# Shaping a nanobody against an HNH domain-containing protein

A valine in a loop, set between two cysteines, is the landmark of this site on an HNH domain-containing protein. Around it lie helices bearing acidic side chains and a stretch of strand carrying a glutamate. The binder is a nanobody of 120 residues.

Target sequence: MTDKELDHYNKQQYKKMLAKIKEDSGCVDCGISNHIILDFDHIRDKKYNVSRMIHDGFSWKAIKKEIEKCEVVCANCHRIRTHNRLAG

Starting nanobody: QVQLVESGGGLVQAGGSLRLSCAASGSTSNILVMGWYRQAPGKQREVVATSRIGVGPQYADSVKGRFTISRDNDKNTVDLQMNNLKPEDTADYYCRAARRLSPGIYISYWGQGTQVTVSS

Predicted structure:
């Protein structure tokens, strides 16, 4: 397996692992479980955008550490949470 | 693994009352959210009422003032008192528990549902 093939394999595995984490959690606020519409919403100390970390070449350990700062929410609930934080 | 068992559904006349009960069993430590959700035929499941640790109860606008959620964290139960029922409340009602396994890692569990039918 070439280095390029191994990198591609790891990225695909990490995508599957993220999808499962999202599906198992469901949206913390509303409970919808379709991972396609689920985001990681930071509740503290955001350092990275979790959705980009796989593409940017981060290790699984780094991705998991960032996820520890998050709750899984659907796009609608994420927008509501963001609005409420800006309002105060 | 958490198992959720709902009870209390049935047929009731408009204006009447029902109390739904849900009990969680199995690995019930660190349940963050318990709540009630409903799905009418041909519609998407919607939140009815939730109880999250550290936050007061939350209700859908359509049920505020009529429904009351109550949660017993020691028994891992969540009840929904439904008063002044309307035909629009007819749906399958589902209990949900969201359990935190570790920081950032959550699992949702769902009950099998209990039918509420409100006749005019």
């Amino acid at each position: 397996m070439t280095d390029k093939e191994l990198d591609h394999y790891n990225k695909q595995q990490y995508k599957k692992m993220l999808a499962k984490i999202k599906e198992d959690s469901g949206c913390v606020d509303c409970g919808i479980s379709n991972h396609i519409i689920l985001d990681f919403d930071h509740i503290r100390d955001k350092k990275y955008n979790v959705s980009r970390m796989i593409h940017d070449g981060f290790s699984w350990k780094a991705i998991k550490k960032e996820i520890e700062k998050c709750e899984v929410v659907c796009a609608n609930c994420h927008r509501i949470r963001t609005h409420n934080r800006l309002a105060g | 693994q958490v198992q959720l068992v709902e009870s209390g559904g049935g047929l009731v006349q408009a204006g009447g009352s029902l109390r739904l009960s849900c009990a969680a069993s199995g690995s019930t430590s660190n349940i963050l959210v318990m709540g009630w959700y409903r799905q009418a035929p041909g519609k998407q499941r919607e939140v009815v009422a939730t109880s999250r640790i550290g936050v007061g109860p939350q209700y859908a606008d359509s049920v505020k003032g009529r429904f009351t959620i109550s949660r017993d964290n020691d028994k891992n139960t969540v009840d929904l008192q439904m008063n002044n029922l309307k035909p629009e409340d007819t749906a399958d009602y589902y209990c949900r528990a969201a359990r935190r396994l570790s920081p950032g890692i959550y699992i949702s569990y769902w009950g099998q549902g209990t039918q509420v039918t409100v006749s005019s």

Numbering runs sequentially along each chain, without an antibody scheme. All structures and shifts in binding described here come from computation, and none is measured.

At the start, the nanobody's CDR3 loop runs along target Asp24 and Ser25 and reaches Ile21, Glu68 and the loop from Cys27 to Gly31. CDR2 meets target Glu71, while framework residues Tyr37 and Trp110 rest against target Cys30 and Gly31. Each variant makes one change to the current lead, the best design so far, and is compared with it.

## Around target Val28 and Glu71

What does Y106H do in the nanobody's CDR3?

Result: The variant is predicted to bind about as tightly as the current lead, which stays. Like Tyr106, histidine forms a backbone-to-backbone hydrogen bond with target Ser25 and lies against Ser25 and Val28. It gives up the contact with Glu71, so a smaller aromatic ring appears sufficient.

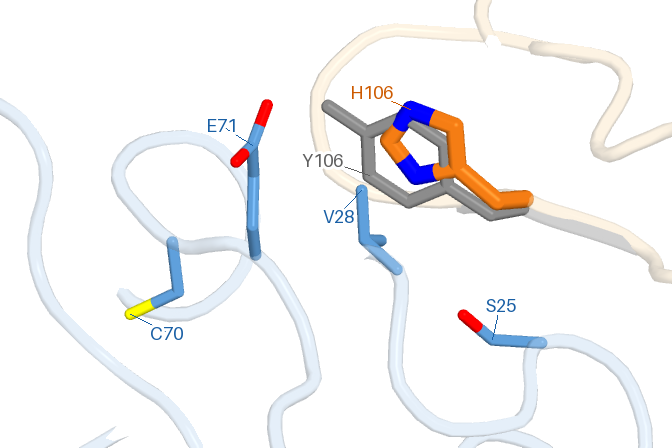
Y106H beside target Ser25, Val28, Cys70 and Glu71, with the old side chain gray, the new one orange and target residues blue. The close-ups each come from a single predicted structure, whose polar contacts are dashed; some don't hold up in repeat predictions, and the text doesn't count them.

How does V33I, in CDR1, compare?

Result: Predicted binding is essentially unchanged, and Val33 stays. The longer isoleucine settles against target Val28, which valine only grazes. Binder Arg96 shifts a backbone hydrogen bond from target Val28 to Ser25, and binder Tyr106 gains one to Glu71, with no evident net benefit.

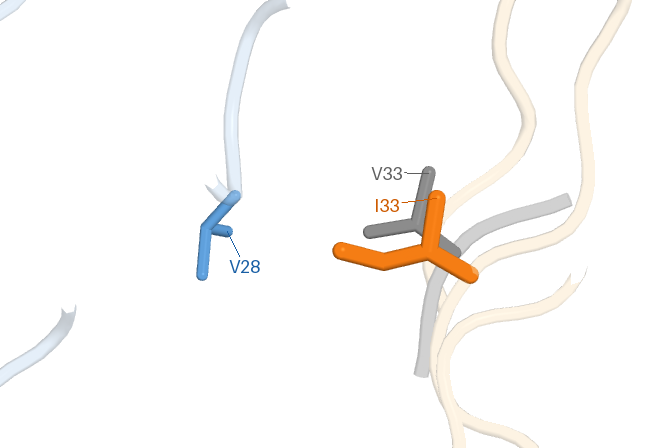
V33I next to target Val28.

What happens with Y106E, which makes this CDR3 position acidic?

Result: This variant is predicted to bind far more weakly and is dropped. No reliable pose emerges, so the explanation is an inference: glutamate removes the ring covering target Val28 and brings negative charge near Glu71.

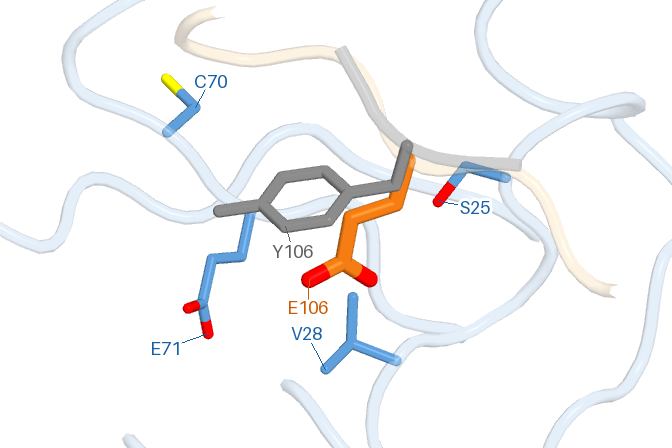
Y106E overlaid on the lead's pose, with target Ser25, Val28, Cys70 and Glu71.

How does R52F fare in CDR2?

Result: The nanobody is predicted to bind much more weakly, so Arg52 remains. Arginine forms a salt bridge with target Glu71, although it also sits near the positive Arg81. Phenylalanine yields no dependable complex, suggesting that the bridge is worth more than relief from that repulsion.

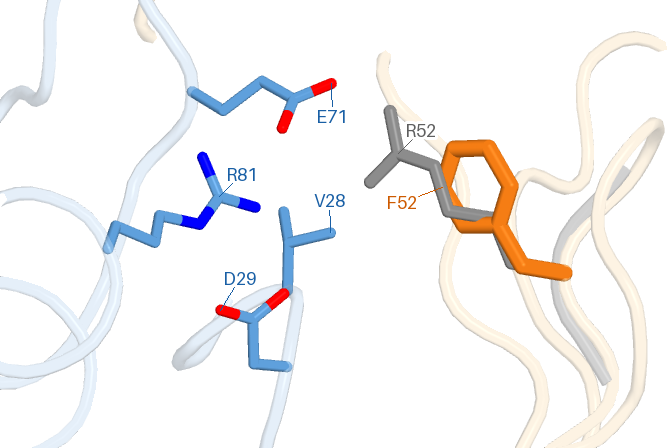
R52F overlaid on the lead's pose, with target Val28, Asp29, Glu71 and Arg81.

## Along the nanobody's CDR3

What follows from I107K, which adds a positive charge to CDR3?

Result: The variant is predicted to bind more tightly and becomes the current lead. Both isoleucine and lysine only brush target Asp24 and Ser25, so direct contacts do not explain the gain. Longer-range attraction to the acidic Asp24 is one possibility.

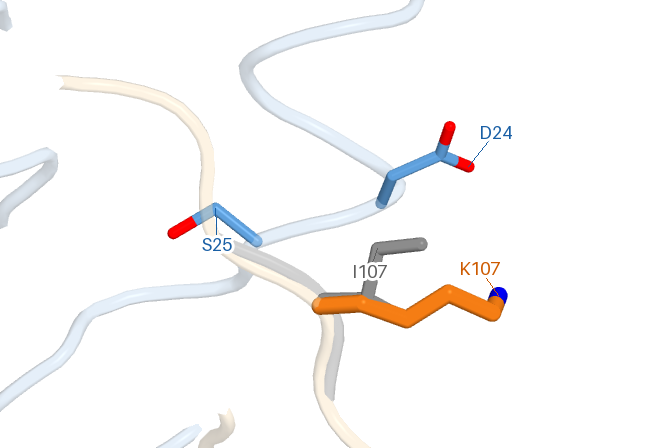
I107K near target Asp24 and Ser25.

What is the effect of P103G, in the middle of CDR3?

Result: It is predicted to bind more weakly, and the lead keeps Pro103. Proline rests against target Glu68, whereas glycine hardly reaches it and probably loosens the loop. Elsewhere, binder Arg96 loses its hydrogen bond to target Val28, binder Tyr37 replaces Trp110 against Gly31, and binder Tyr106 gains a hydrogen bond to Glu71.

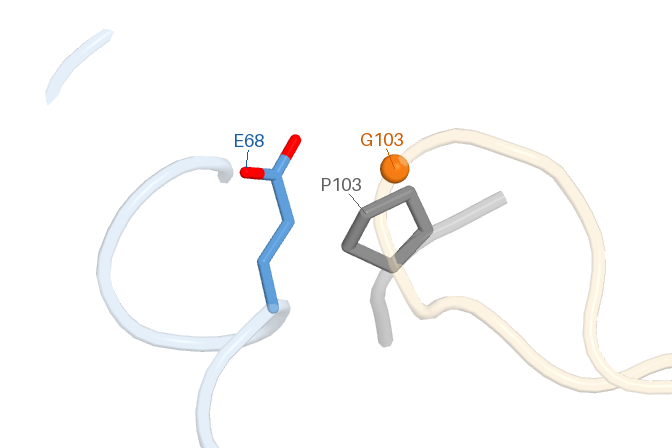
P103G beside target Glu68.

How does R96H behave at the base of CDR3?

Result: The variant is predicted to bind far more weakly and is set aside. Arg96 donates hydrogen bonds to the backbone of target Cys27 and Val28 and lies against Gly31. No trustworthy pose is found with histidine, which is shorter, mostly uncharged and probably unable to reach the same carbonyls.

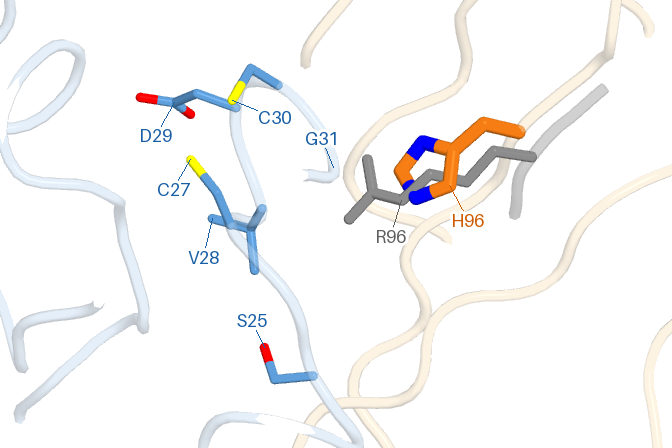
R96H with target Ser25 and the loop from Cys27 to Gly31.

What comes of G104Y, which gives this CDR3 position a side chain?

Result: With tyrosine, the nanobody is predicted to bind much more weakly, so glycine stays. Gly104 makes only glancing contact with target Ile67, Glu68 and Cys70, and the variant cannot be placed reliably. The ring may not fit, or the loop may need a backbone shape that favors glycine.

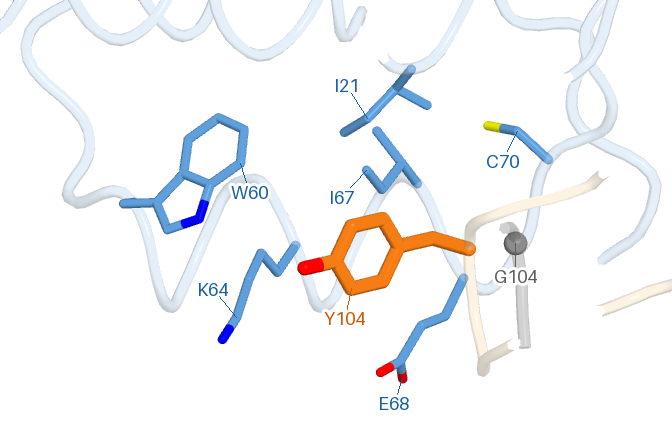
G104Y among target Ile21, Trp60, Lys64, Ile67, Glu68 and Cys70.

How does the design respond to Y106P in CDR3?

Result: It is predicted to bind far more weakly, and the change is discarded. The binding arrangement becomes uncertain. Proline lacks a backbone NH and restricts the chain, which could disrupt the backbone pairing with target Ser25. It also removes the aromatic cover over Val28.

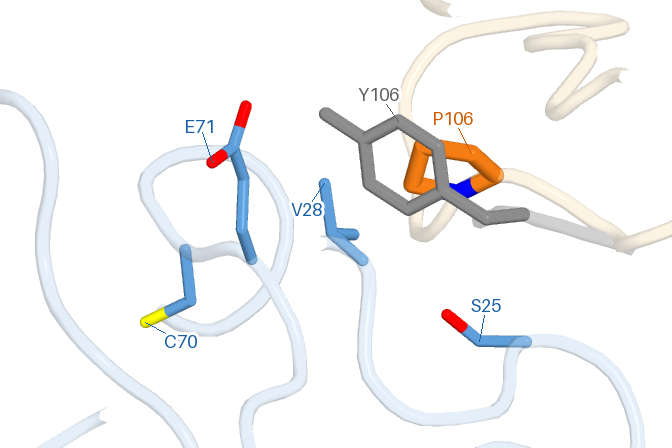
Y106P beside target Ser25, Val28, Cys70 and Glu71.

What about P103S, a small polar replacement in CDR3?

Result: This variant is predicted to bind more weakly and is not kept. Serine only skims target Glu68. Binder Tyr106 gains a hydrogen bond to Glu71 but loses its backbone pairing with Ser25, and binder Arg100 approaches the like-charged target Arg44. Together with P103G, this suggests that proline supplies both contact and loop shape.

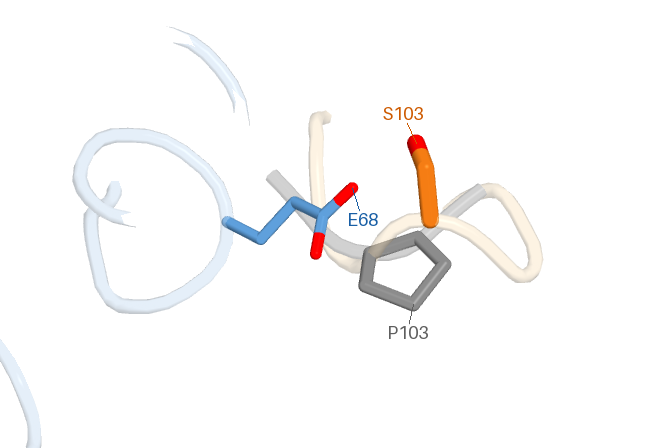
P103S beside target Glu68.

## Facing the target's helices

What does S108K do near the end of CDR3?

Result: The variant is predicted to bind much more weakly, leaving the lead unchanged. Ser108 pairs backbone to backbone with target Asp24 and also hydrogen-bonds to the backbone of Ser25. Lysine gives no credible pose, perhaps because it loses the short hydroxyl and crowds this close approach. A positive charge near Asp24 is therefore not enough by itself.

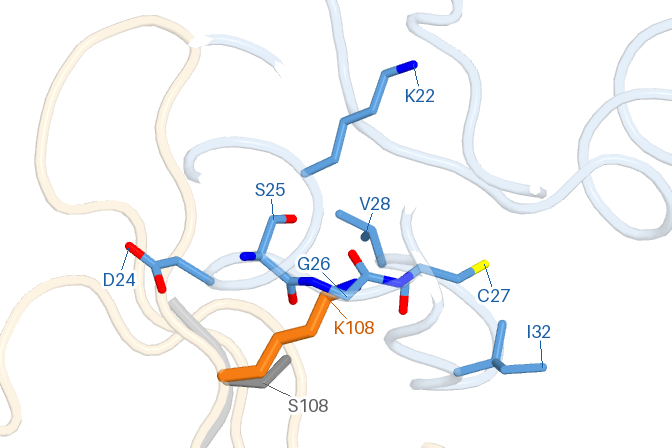
S108K overlaid on the lead's pose, with target Lys22, Asp24 through Val28, and Ile32.

Where does Y106N leave this CDR3 position?

Result: Asparagine makes a nanobody that is predicted to bind more weakly, so Tyr106 stays. The backbone bond and contact with target Ser25 survive, but contact with Val28 and Glu71 disappears. Since histidine gives up Glu71 at no apparent cost, losing Val28 is the likelier cause.

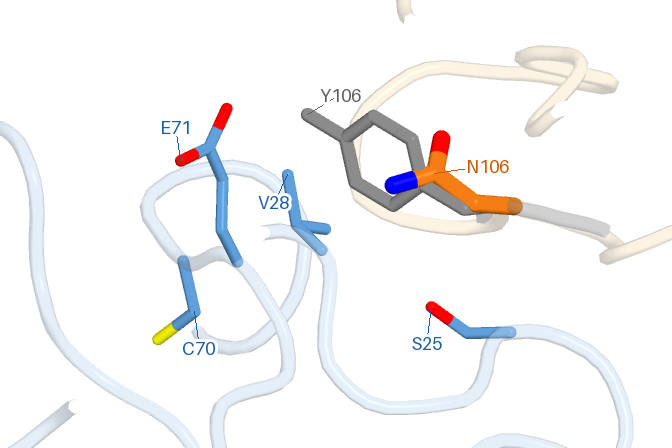
Y106N beside target Ser25, Val28, Cys70 and Glu71.

How does I105D, also in CDR3, turn out?

Result: It is predicted to bind far more weakly and goes no further. Ile105 nestles against target Ile21, pairing hydrophobic side chains. The aspartate variant has no well-defined pose, plausibly because it removes that contact and puts a water-seeking charge against a nonpolar surface.

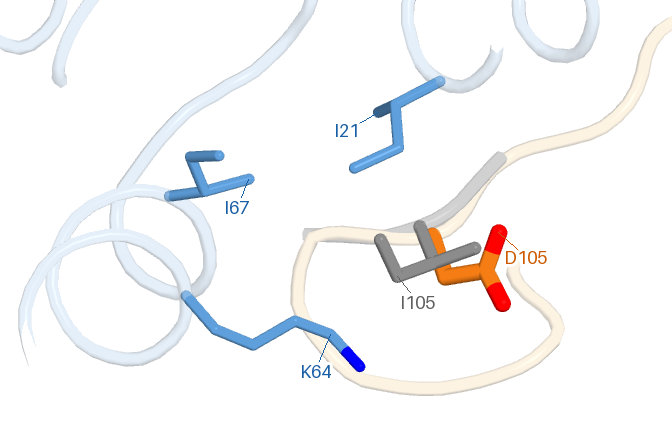
I105D near target Ile21, Lys64 and Ile67.

What happens at the neighboring CDR3 position with G104F?

Result: The variant is predicted to bind much more weakly, and Gly104 is retained. As with tyrosine, no reliable complex appears, so the hydroxyl is unlikely to be the problem. Glycine's light contact with target Ile67, Glu68 and Cys70 need not mean there is room for a ring. Smaller replacements remain untested.

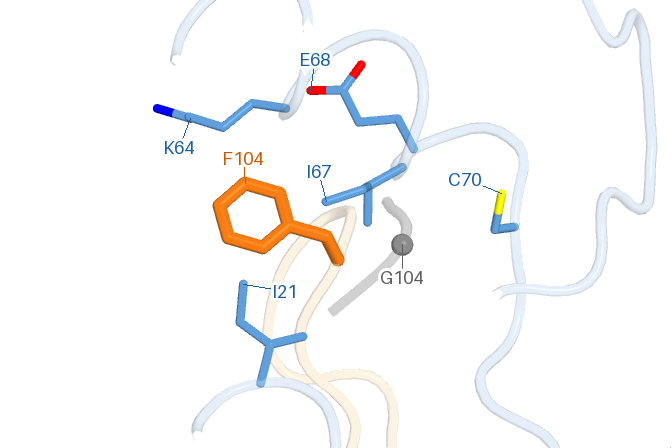
G104F among target Ile21, Lys64, Ile67, Glu68 and Cys70.

## The target's cysteine loop and nearby surfaces

What follows when R96E reverses the charge at the base of CDR3?

Result: The design is predicted to bind far more weakly, so Arg96 stays. The variant cannot be positioned with confidence. Charged glutamate cannot donate hydrogen bonds to the carbonyls of target Cys27 and Val28. Alongside R96H, this points to a need for a long, positive donor.

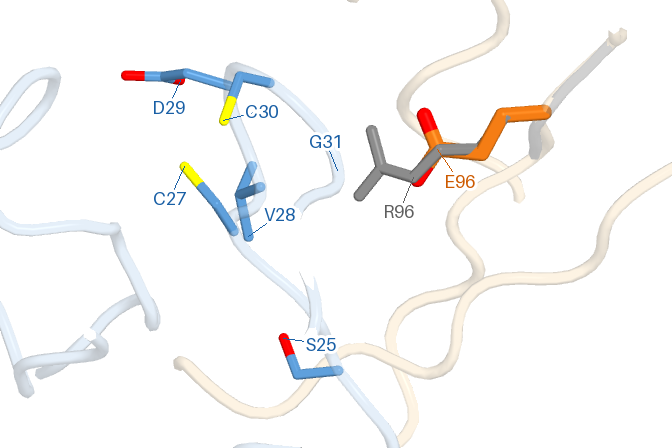
R96E overlaid on the lead's pose, with target Ser25 and Cys27 through Gly31.

What does the longer polar side chain of S102Q do in CDR3?

Result: The variant is predicted to bind about as tightly as the lead and is not adopted. Ser102 has no persistent contact with the target, and glutamine merely grazes target Lys64. This position seems to lie at the edge of the interface.

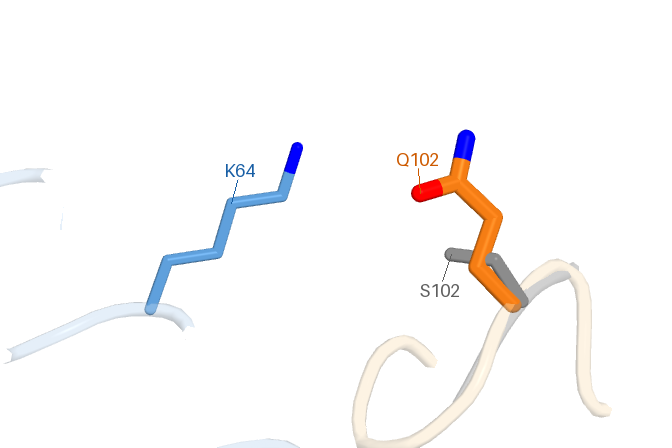
S102Q near target Lys64.

How does A98L, early in CDR3, compare?

Result: The nanobody is predicted to bind far more tightly, and this variant becomes the current lead. Ala98 makes no lasting contact, whereas leucine reaches target Ser25 and Val28, probably filling a gap and shielding the valine from water. Binder Lys107 also now forms a salt bridge with target Asp24, which may contribute to the gain.

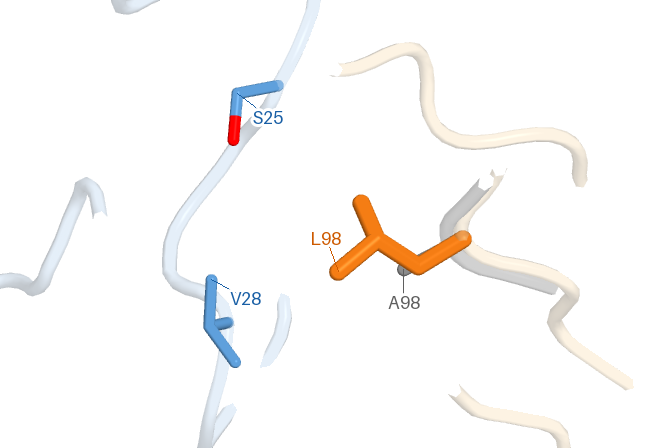
A98L beside target Ser25 and Val28.

What is the effect of R52Y in CDR2?

Result: This variant is predicted to bind much more weakly, and Arg52 is kept. Tyrosine lies against target Val28 and Glu71 and hydrogen-bonds to Glu71, but the salt bridge is gone. With R52F, this suggests that aromatic contact, even with a neutral hydrogen bond, cannot replace the charge pair.

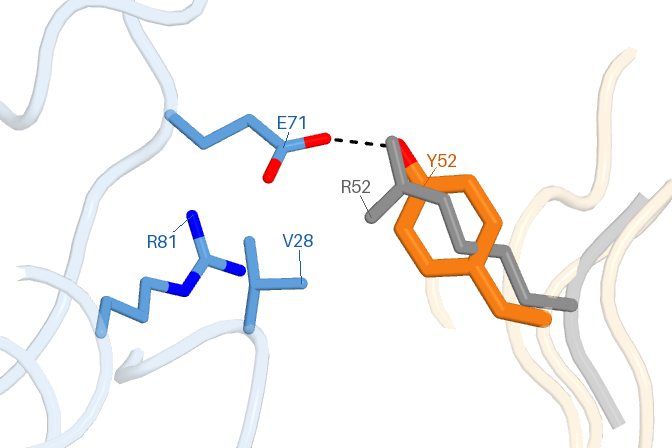
R52Y among target Val28, Glu71 and Arg81.

## The interface as a whole

The best design carries I107K and A98L. It is predicted to bind far more tightly than the starting nanobody, and its modelled interface is moderately confident.

Final nanobody: QVQLVESGGGLVQAGGSLRLSCAASGSTSNILVMGWYRQAPGKQREVVATSRIGVGPQYADSVKGRFTISRDNDKNTVDLQMNNLKPEDTADYYCRALRRLSPGIYKSYWGQGTQVTVSS

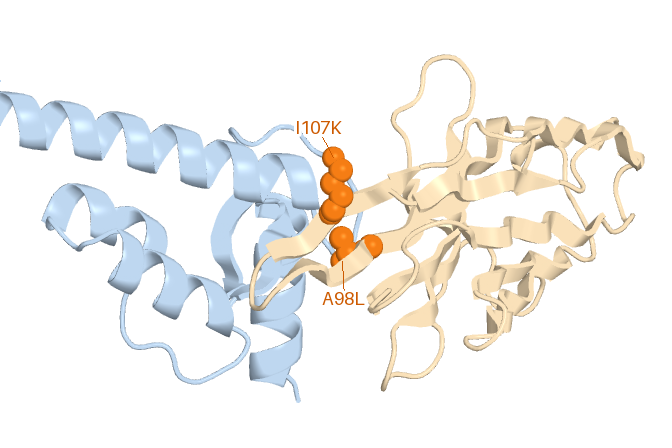
The final complex, with the target pale blue, the binder pale orange and the side chains changed by A98L and I107K as orange spheres.

What does this target want from a binder? The predictions favor hydrophobic cover for its Val28 and Ile21, supplied by binder Leu98 and Ile105. They favor positive partners for its acids, with binder Arg52 at Glu71 and Lys107 at Asp24. They also favor hydrogen bonds to its backbone: the long Arg96 reaches Ser25, Cys27 and Val28, while Tyr106 and the small Ser108 pair with Ser25 and Asp24.

At binder position 106, the variants point to an aromatic ring, although all were tried before Leu98 took over the contact with target Val28. Pro103 and Gly104 appear to suit the loop's approach to Glu68. Framework Tyr37 and Trp110 complete the interface at target Cys30 and Gly31 but are untested.

The predictions argue against acidic side chains at binder positions 96, 105 and 106, histidine at 96, and proline or asparagine at 106. They also disfavor aromatic rings at 52 and 104, glycine or serine at 103, and lysine at 108.